The target is glycolipid transfer protein.

Target sequence: MYHLLSVLRGLRFIQIFLQSICDGERDENHPNLIRVNATKAYEMALKKYHGWLVQKIFHAALYAAPYKSDFLKALSKGQNVTEEECLEKIRLFLVNYTATIDVIYEMFTKMNAELNYKV

Starting minibinder: MSWFKRLILLALGMDEDEFDRFVREYRDNLDEPVDSIPDAERKIVAVMFYIAFYGFMSDDPDDSIAATRRNLRRLERLLRQLQRLRREERRRRQ

Structure prediction before any mutation:
């Protein structure tokens, strides 16, 4: 069960990261960077489950992040849609994705409580 | 989108070959009977990936909702099967 929870926490990381971008959260001193969004998601979903070395590796990956505009273009598969159109598609995706992740967490919590029953 | 895929893999605790293998190997076999705890766990991971990323693969919102409901039922069934297999293994050790 522990391995399965690690996968689920990764899915929660993706949820928080994309939602943060769609909500317009940004570093006002560096508004075209997405490091702040990914750092928020990491701290909320993953950091407390990671040891020092994994945290360092993750922060290196966050530091290598593309500009927000380049990220959104890549995510829209190069279709030359506006940034606003890309964000709206992501918002629509996140409605079902977020609700589904919450349901999966509830399933795991219920099952984990039952599996922790001692003889 | 190399950076985003790498970030997803790091968040999931997987390398690219492991991820591609899960997507390829279990996409079509999710309803087959599970025969072991490792098999159940792998199918559960595959269902979670499919649920998570299906919205990006379908342009039809009604199809996406129906697929999500089917996969949530599949996930619940697999979790109950895993729970039963773990109980059986614990009892055999006693």
């Amino acid at each position: 069960m522990y391995h399965l929870l690690s996968v689920l926490r990764g899915l929660r990381f993706i949820q928080i990261f994309l939602q943060s971008i769609c909500d317009g959260e940004r570093d006002e001193n560096h508004p075209n960077l997405i490091r702040v969004n990914a750092t928020k998601a990491y701290e909320m979903a993953l950091k407390k489950y990671h040891g020092w070395l994994v945290q360092k590796i993750f922060h290196a990956a966050l530091y290598a992040a593309p500009y927000k505009s380049d990220f959104l273009k890549a995510l829209s598969k190069g279709q030359n849609v506006t940034e606003e159109e890309c964000l709206e598609k992501i918002r629509l995706f996140l409605v079902n994705y977020t609700a589904t992740i919450d349901v999966i967490y509830e399933m795991f919590t219920k099952m984990n409580a039952e599996l922790n029953y001692k003889v | 989108m190399s950076w985003f895929k790498r970030l997803i893999l790091l968040a999931l605790g997987m390398d690219e070959d492991e991820f591609d293998r899960f997507v390829r190997e279990y996409r079509d076999n999710l309803d087959e009977p599970v025969d072991s705890i490792p098999d159940a766990e792998r199918k559960i991971v595959a269902v979670m990936f499919y649920i998570a990323f299906y919205g990006f693969m379908s342009d039809d919102p009604d199809d996406s909702i129906a697929a999500t409901r089917r996969n949530l039922r599949r996930l619940e069934r697999l979790l109950r099967q895993l729970q039963r297999l773990r109980r059986e293994e614990r009892r055999r050790r006693q």

All structures and effects described here come from computation, and none has been measured experimentally.

The first candidate carries Met14Val, in a binder loop where methionine only grazes target Val7. It is predicted to bind worse than the starting design, which remains the reference. Valine makes no lasting contact, the binder moves, and its Phe4 and Ala11 each lose a partner. Methionine may help position helix 1.

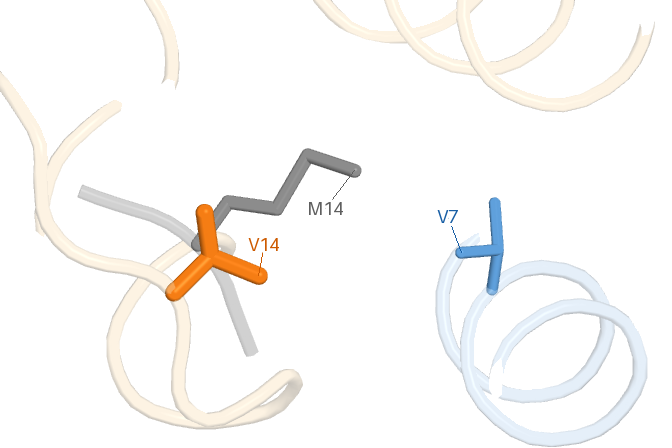
Met14Val beside target Val7, with the old side chain gray, the new one orange and target residues blue. In every panel, a dashed line is a polar contact in that particular model; a bond that most other predictions lack is treated as absent in the text.

Leu72Phe alters a helix 4 residue resting against target Thr100 and Met107. Predicted binding is reduced. The ring keeps Thr100 but loses Met107, as does binder Leu75, suggesting that it fits this helical surface less well than leucine.

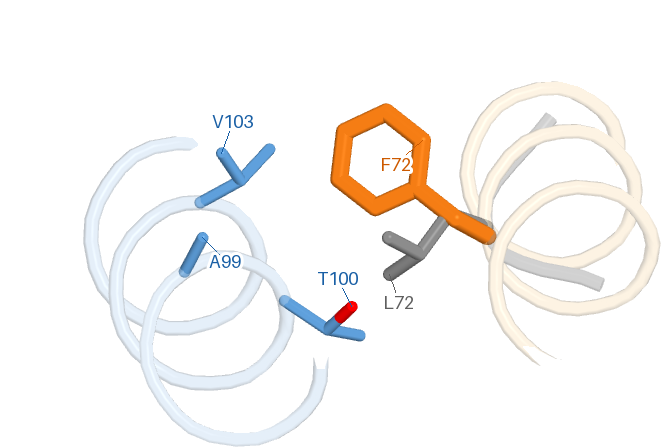
Leu72Phe near target Ala99, Thr100 and Val103, with the old binder laid onto the new pose.

In Ala52Arg+Leu72Ala+Arg86Met, the original alanine touches target Leu11 and Tyr97, the leucine Thr100 and Met107, and the arginine Leu115. This candidate is predicted to bind far worse. The binder repositions, its Arg52 turns to target Asn96, and the other two sites retain little or no contact. Both a bulky charge in a small nonpolar site and lost packing could contribute.

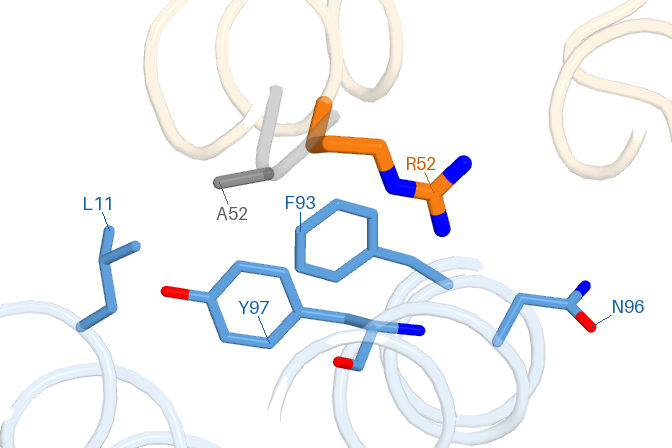
Ala52Arg among target Leu11, Phe93, Asn96 and Tyr97.

Phe4His+Ile51Leu+Phe53Tyr changes a helix 1 ring touching target Phe17, Phe71 and Leu75, an isoleucine against target Thr100 and Ile104, and a ring against target Ile14. Predicted binding is essentially unchanged, and the reference stays. Leu51 keeps both partners, but His4 and Tyr53 make no stable contact in the altered pose. The contacts do not explain why these losses are tolerated.

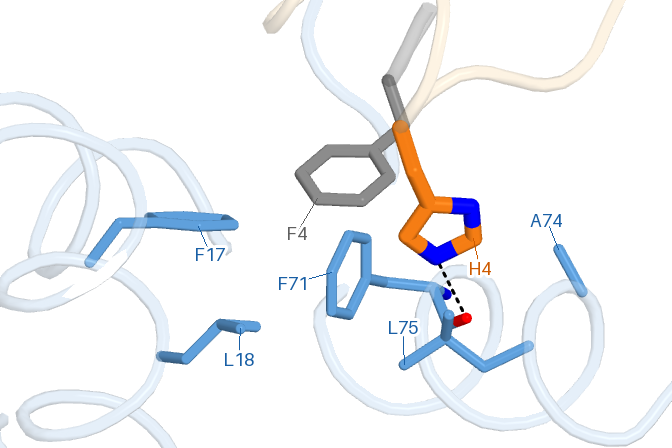
Phe4His with target Phe17, Leu18, Phe71, Ala74 and Leu75.

Gln83Val replaces a helix 4 glutamine that lies against target Met111 and Leu115 and hydrogen-bonds to Glu114. Predicted binding is improved, and this candidate becomes the reference. Valine gives up the hydrogen bond but keeps both nonpolar partners, while binder Leu72 gains target Ile104. A compact hydrophobic side chain probably suits this patch better than an amide, which is costly to remove from water.

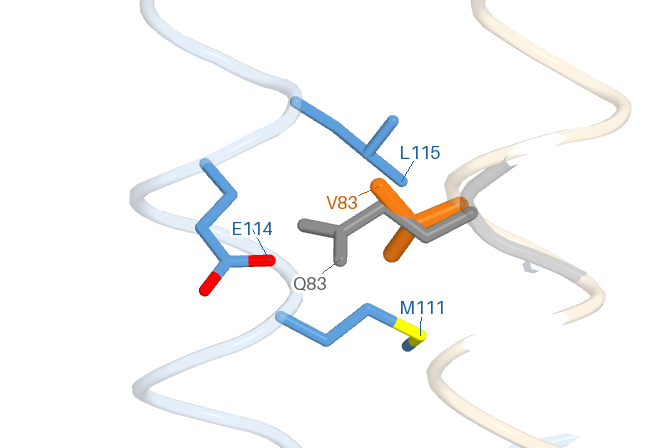
Gln83Val beside target Met111, Glu114 and Leu115.

In helix 3, Glu41Ile replaces a glutamate that touches target Leu4 and hydrogen-bonds to the backbone of target Met1. The substitution is predicted to impair binding severely. Isoleucine only brushes these residues, and it probably lacks the reach and polar tip suited to the target's amino terminus.

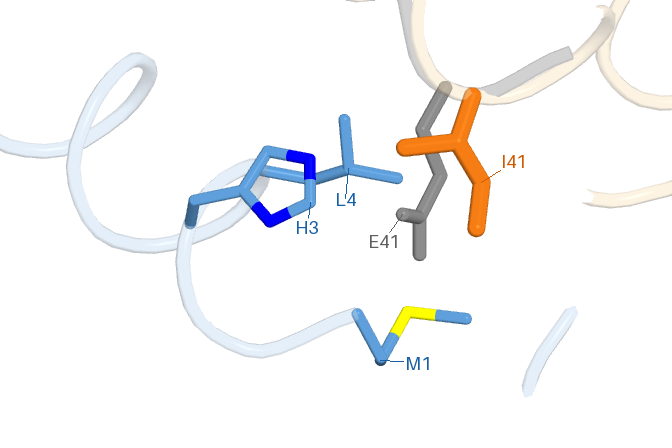
Glu41Ile near target Met1, His3 and Leu4.

Leu7His+Ile51Leu+Phe56Met changes a leucine against target Phe13 and Phe58, along with residues touching target Thr100 and Phe93, respectively. Predicted binding is greatly reduced. Leu51 and Met56 keep their partners, whereas His7 trades target Phe13 for Ala61, and binder Trp3 loses its hydrogen bond to the Ala61 backbone. Polar histidine in an aromatic patch is a plausible cause, though it is not tested alone.

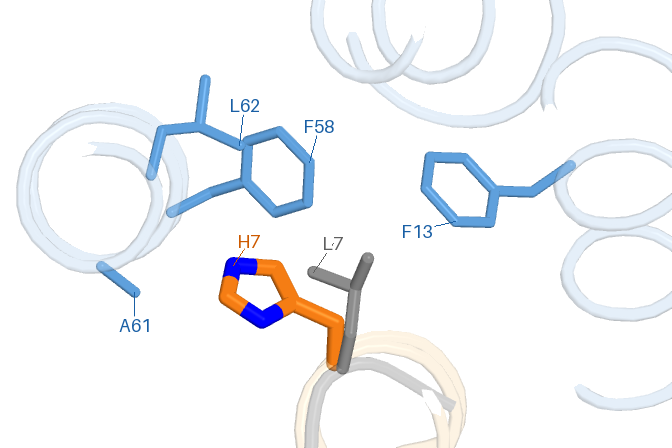
Leu7His among target Phe13, Phe58, Ala61 and Leu62.

Gly55Ala+Phe56Ser+Leu79Met involves two helix 3 residues at target Phe93, which the glycine scarcely reaches, and a helix 4 leucine against target Met107, Phe108 and Met111. The candidate is predicted to bind better, so all three substitutions join Val83 in the reference. Ser56 and Met79 keep the old partners, and Ala55 has no steady one. Binder Met48 gains target Ile104, and binder Thr68 regains a hydrogen bond to target Asn96. Alanine may steady the helix and flexible methionine may fit more closely, but their contributions cannot be separated from that of serine.

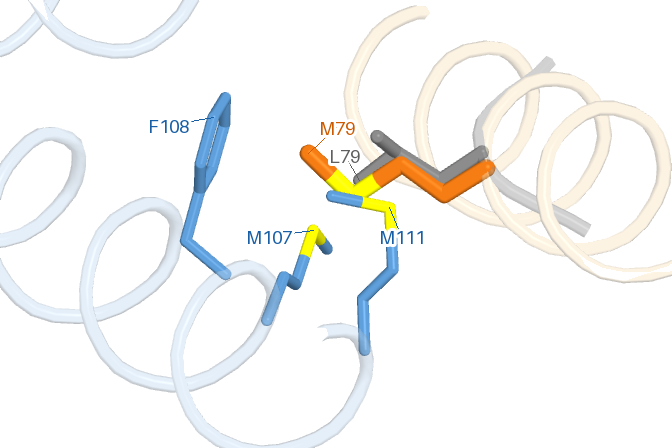
Leu79Met against target Met107, Phe108 and Met111.

Leu10Arg changes a helix 1 residue lying against target Phe58. The candidate is predicted to bind much worse. Arginine merely skims target Ile57 and Ala61, and the binder moves, with its Trp3, Phe4 and Ala11 all losing contacts. A charged group seems a poor replacement for leucine on this hydrophobic surface.

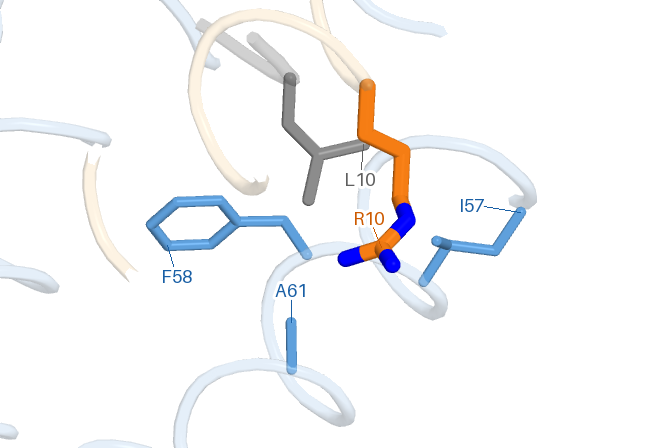
Leu10Arg near target Ile57, Phe58 and Ala61.

In Leu7Val+Glu41Ile+Ile44Trp, the original leucine touches target Phe13 and Phe58, the glutamate target Met1 and Leu4, and the isoleucine also Leu4. Predicted binding is sharply reduced. In a changed pose, Val7 keeps its partners and adds target Leu62, Ile41 disengages, and Trp44 lies against target Thr100 and Ile104. Glu41Ile was already costly alone and may account for much of the loss.

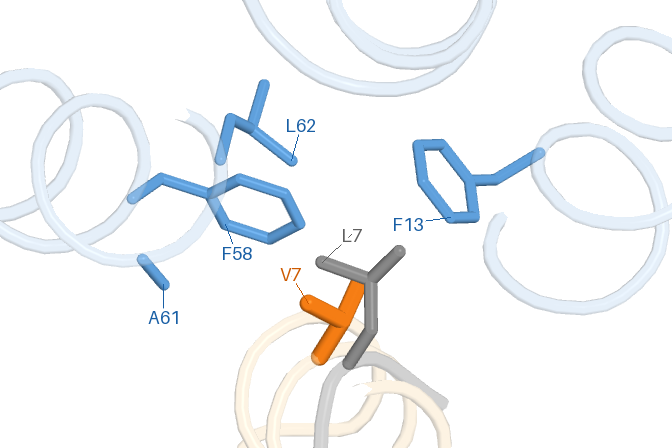
Leu7Val with target Phe13, Phe58, Ala61 and Leu62.

Ile8Thr+Glu41Ala+Arg90Trp replaces an isoleucine against target Ile14, the same glutamate, and an arginine hydrogen-bonded to the backbone of target Leu115. The combination is predicted to impair binding greatly. Thr8 retains its partner, Ala41 hardly reaches target Leu4, and Trp90 exchanges the hydrogen bond for contact with target Val119. The result fits a need for Glu41 without isolating it.

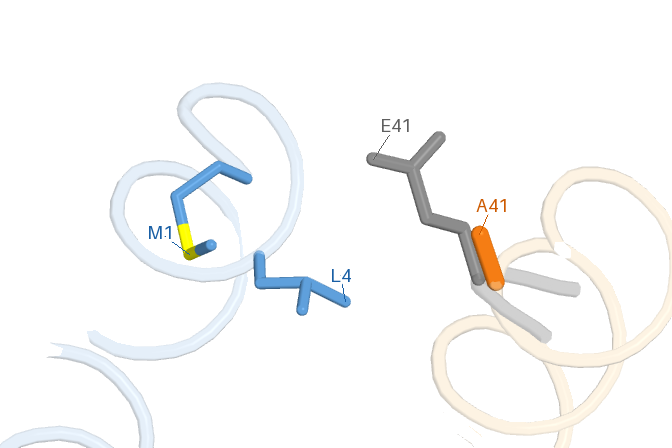
Glu41Ala beside target Met1 and Leu4.

Phe4Val changes only the ring that meets target Phe17, Phe71 and Leu75. This candidate is predicted to bind far worse. Valine leaves that cluster for target Phe93, and neighboring binder Trp3 loses target Phe71. A short, branched side chain may fit poorly here, but lost contacts cannot be the whole explanation, since the His4 combination shed them without penalty.

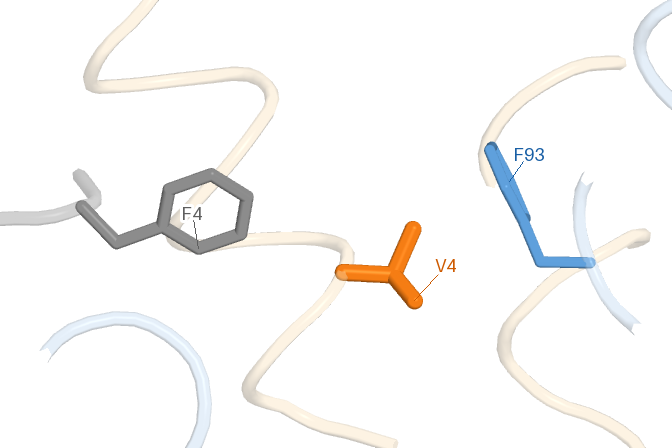
Phe4Val and target Phe93, with the old binder laid onto the new pose.

Phe4Ile+Ile8Phe+Val45Gln alters the same ring together with residues touching target Ile14 and Val7, respectively. Predicted binding is reduced. Ile4 reaches target Ile14, Phe17 and Phe71, Phe8 spreads over target Gly10, Leu11 and Ile14, and Gln45 hydrogen-bonds to target His3. However, binder Trp3 loses target Ala64 and its bond to Ala61, so the new contacts may come at the expense of better ones.

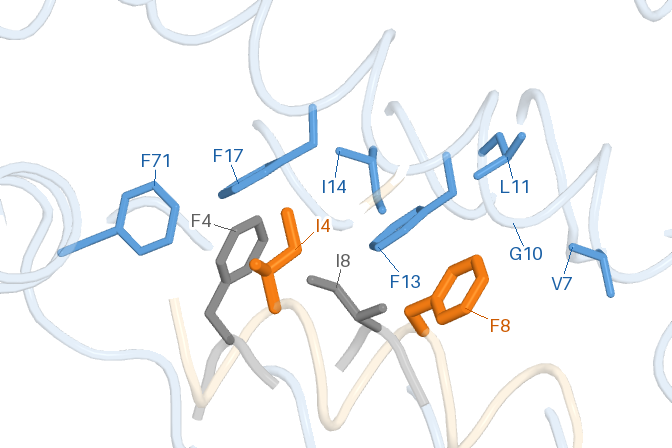
Phe4Ile+Ile8Phe among target Gly10, Leu11, Ile14, Phe17 and Phe71.

Along helix 3, Glu41Ile+Val45Leu+Ile51Met changes the glutamate at target Met1 and Leu4, the valine at target Val7 and the isoleucine at target Thr100. Predicted binding is much reduced. Leu45 adds target Leu4 and Met51 keeps its partner, but Ile41 makes only glancing contact. Removal of the glutamate is again the likeliest cause.

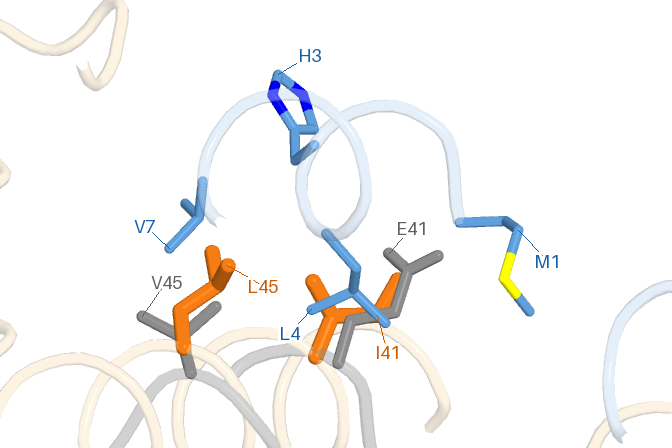
Glu41Ile+Val45Leu near target Met1, His3, Leu4 and Val7.

In Leu10Phe+Ala11Thr+Leu82Phe, the first two positions originally share target Phe58, the alanine also meets target Phe13, and the third touches target Met111. The candidate is predicted to bind far worse. Both new rings keep the old partners, and Phe10 adds target Ile57, but Thr11 leaves its aromatic pair for target Leu46. Crowding along helix 1 is one possible reason.

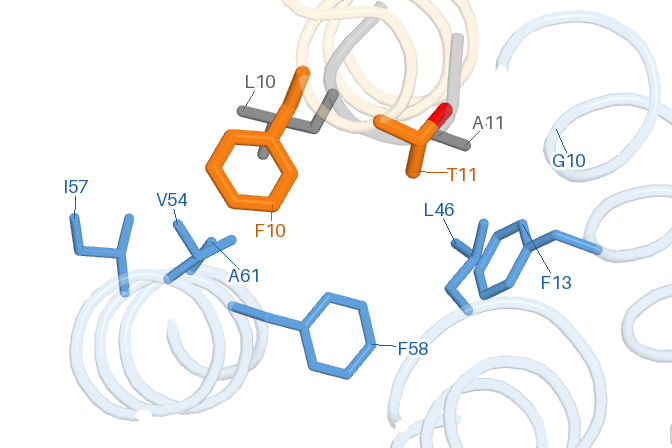
Leu10Phe+Ala11Thr with target Phe13, Leu46, Ile57 and Phe58.

Ile8Leu+Ile51Ser+Ser56Ile changes residues touching target Ile14, Thr100 and Phe93, respectively. Together they are predicted to impair binding strongly. Leu8 and Ile56 hold their contacts, while Ser51 almost loses Thr100. Less nonpolar bulk at binder position 51 may be responsible, although the other substitutions could contribute.

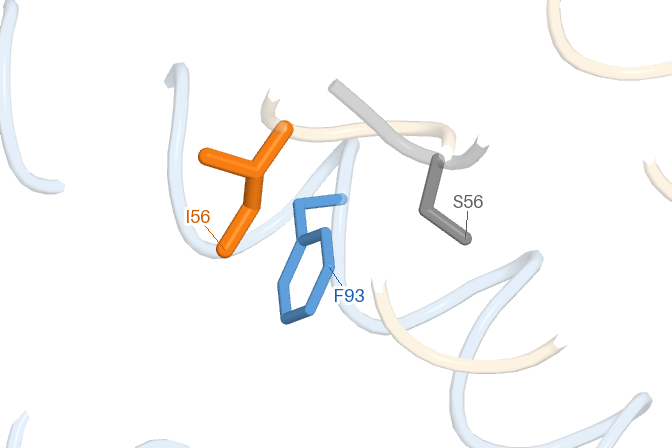
Ser56Ile beside target Phe93, with the old binder laid onto the new pose.

Met79Asp replaces the side chain nestled among target Met107, Phe108 and Met111. Predicted binding is greatly reduced. Aspartate retains only Met107. Leucine and methionine both span this patch, so the short carboxylate probably leaves it underfilled while bringing charge into nonpolar surroundings.

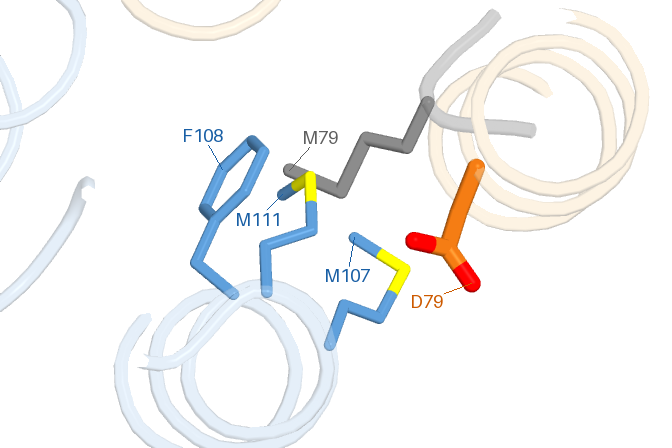
Met79Asp with target Met107, Phe108 and Met111.

Glu18Gly alters a helix 2 residue with no persistent target contact. The candidate is predicted to bind much worse. Glycine makes none either, so the contacts offer no explanation, though its flexibility may destabilize the helix.

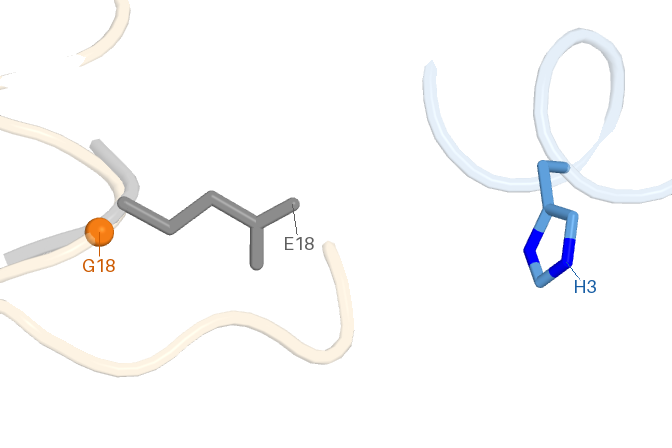
Glu18Gly shown with target His3.

Ala11Leu changes the helix 1 alanine set against target Phe13 and Phe58. It is predicted to impair binding severely. Leucine meets target Ile14 and Leu18 instead, the binder is displaced, and its Trp3 loses target Phe17 and Phe71. Together with the threonine candidate, this suggests room for little more than a methyl group.

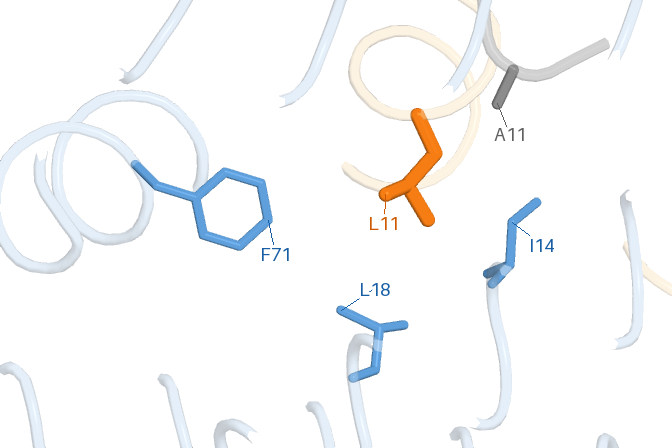
Ala11Leu near target Ile14, Leu18 and Phe71, with the old binder laid onto the new pose.

The best design overall carries Gly55Ala+Phe56Ser+Leu79Met+Gln83Val. It is predicted to bind far better than the starting design, and its interface is modeled with confidence.

Final sequence: MSWFKRLILLALGMDEDEFDRFVREYRDNLDEPVDSIPDAERKIVAVMFYIAFYASMSDDPDDSIAATRRNLRRLERLMRQLVRLRREERRRRQ

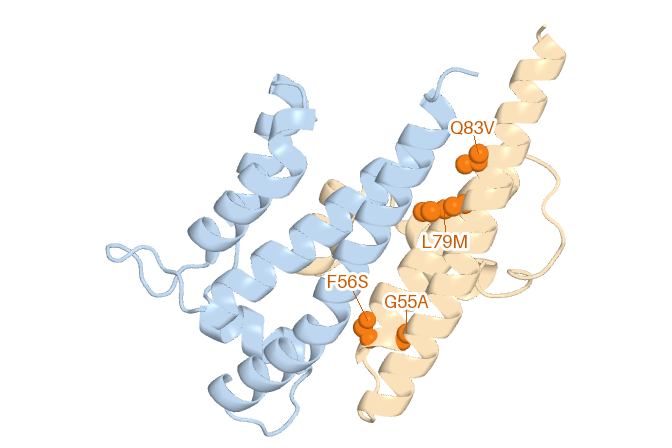
The final complex, with the target pale blue, the binder pale orange and the side chains that differ from the start as orange spheres.

The predictions favor a largely hydrophobic binder face with closely matched side-chain sizes. On helix 1, aromatic Trp3 and Phe4 meet target Phe17 and Phe71, while Leu7, Leu10 and a small Ala11 cover the patch formed by target Phe13 and Phe58. On helix 3, glutamate is preferred at position 41, by the target's amino terminus, followed by nonpolar contacts from Met48, Ile51 and Ala52. Binder Ala55 and Ser56 are supported only in combination with Met79. On helix 4, Leu72, Met79 and Val83 follow the target's mostly nonpolar strip from Thr100 to Leu115, flanked by hydrogen bonds to target Asn96 and the backbone of Glu114 and Leu115.

In the binder, the predictions argue against arginine at position 10, aspartate at 79, larger residues at 11, phenylalanine at 72, valine at 4 or 14, and short nonpolar replacements for Glu41. They also disfavor glycine at position 18, even though that position makes no steady contact with the target.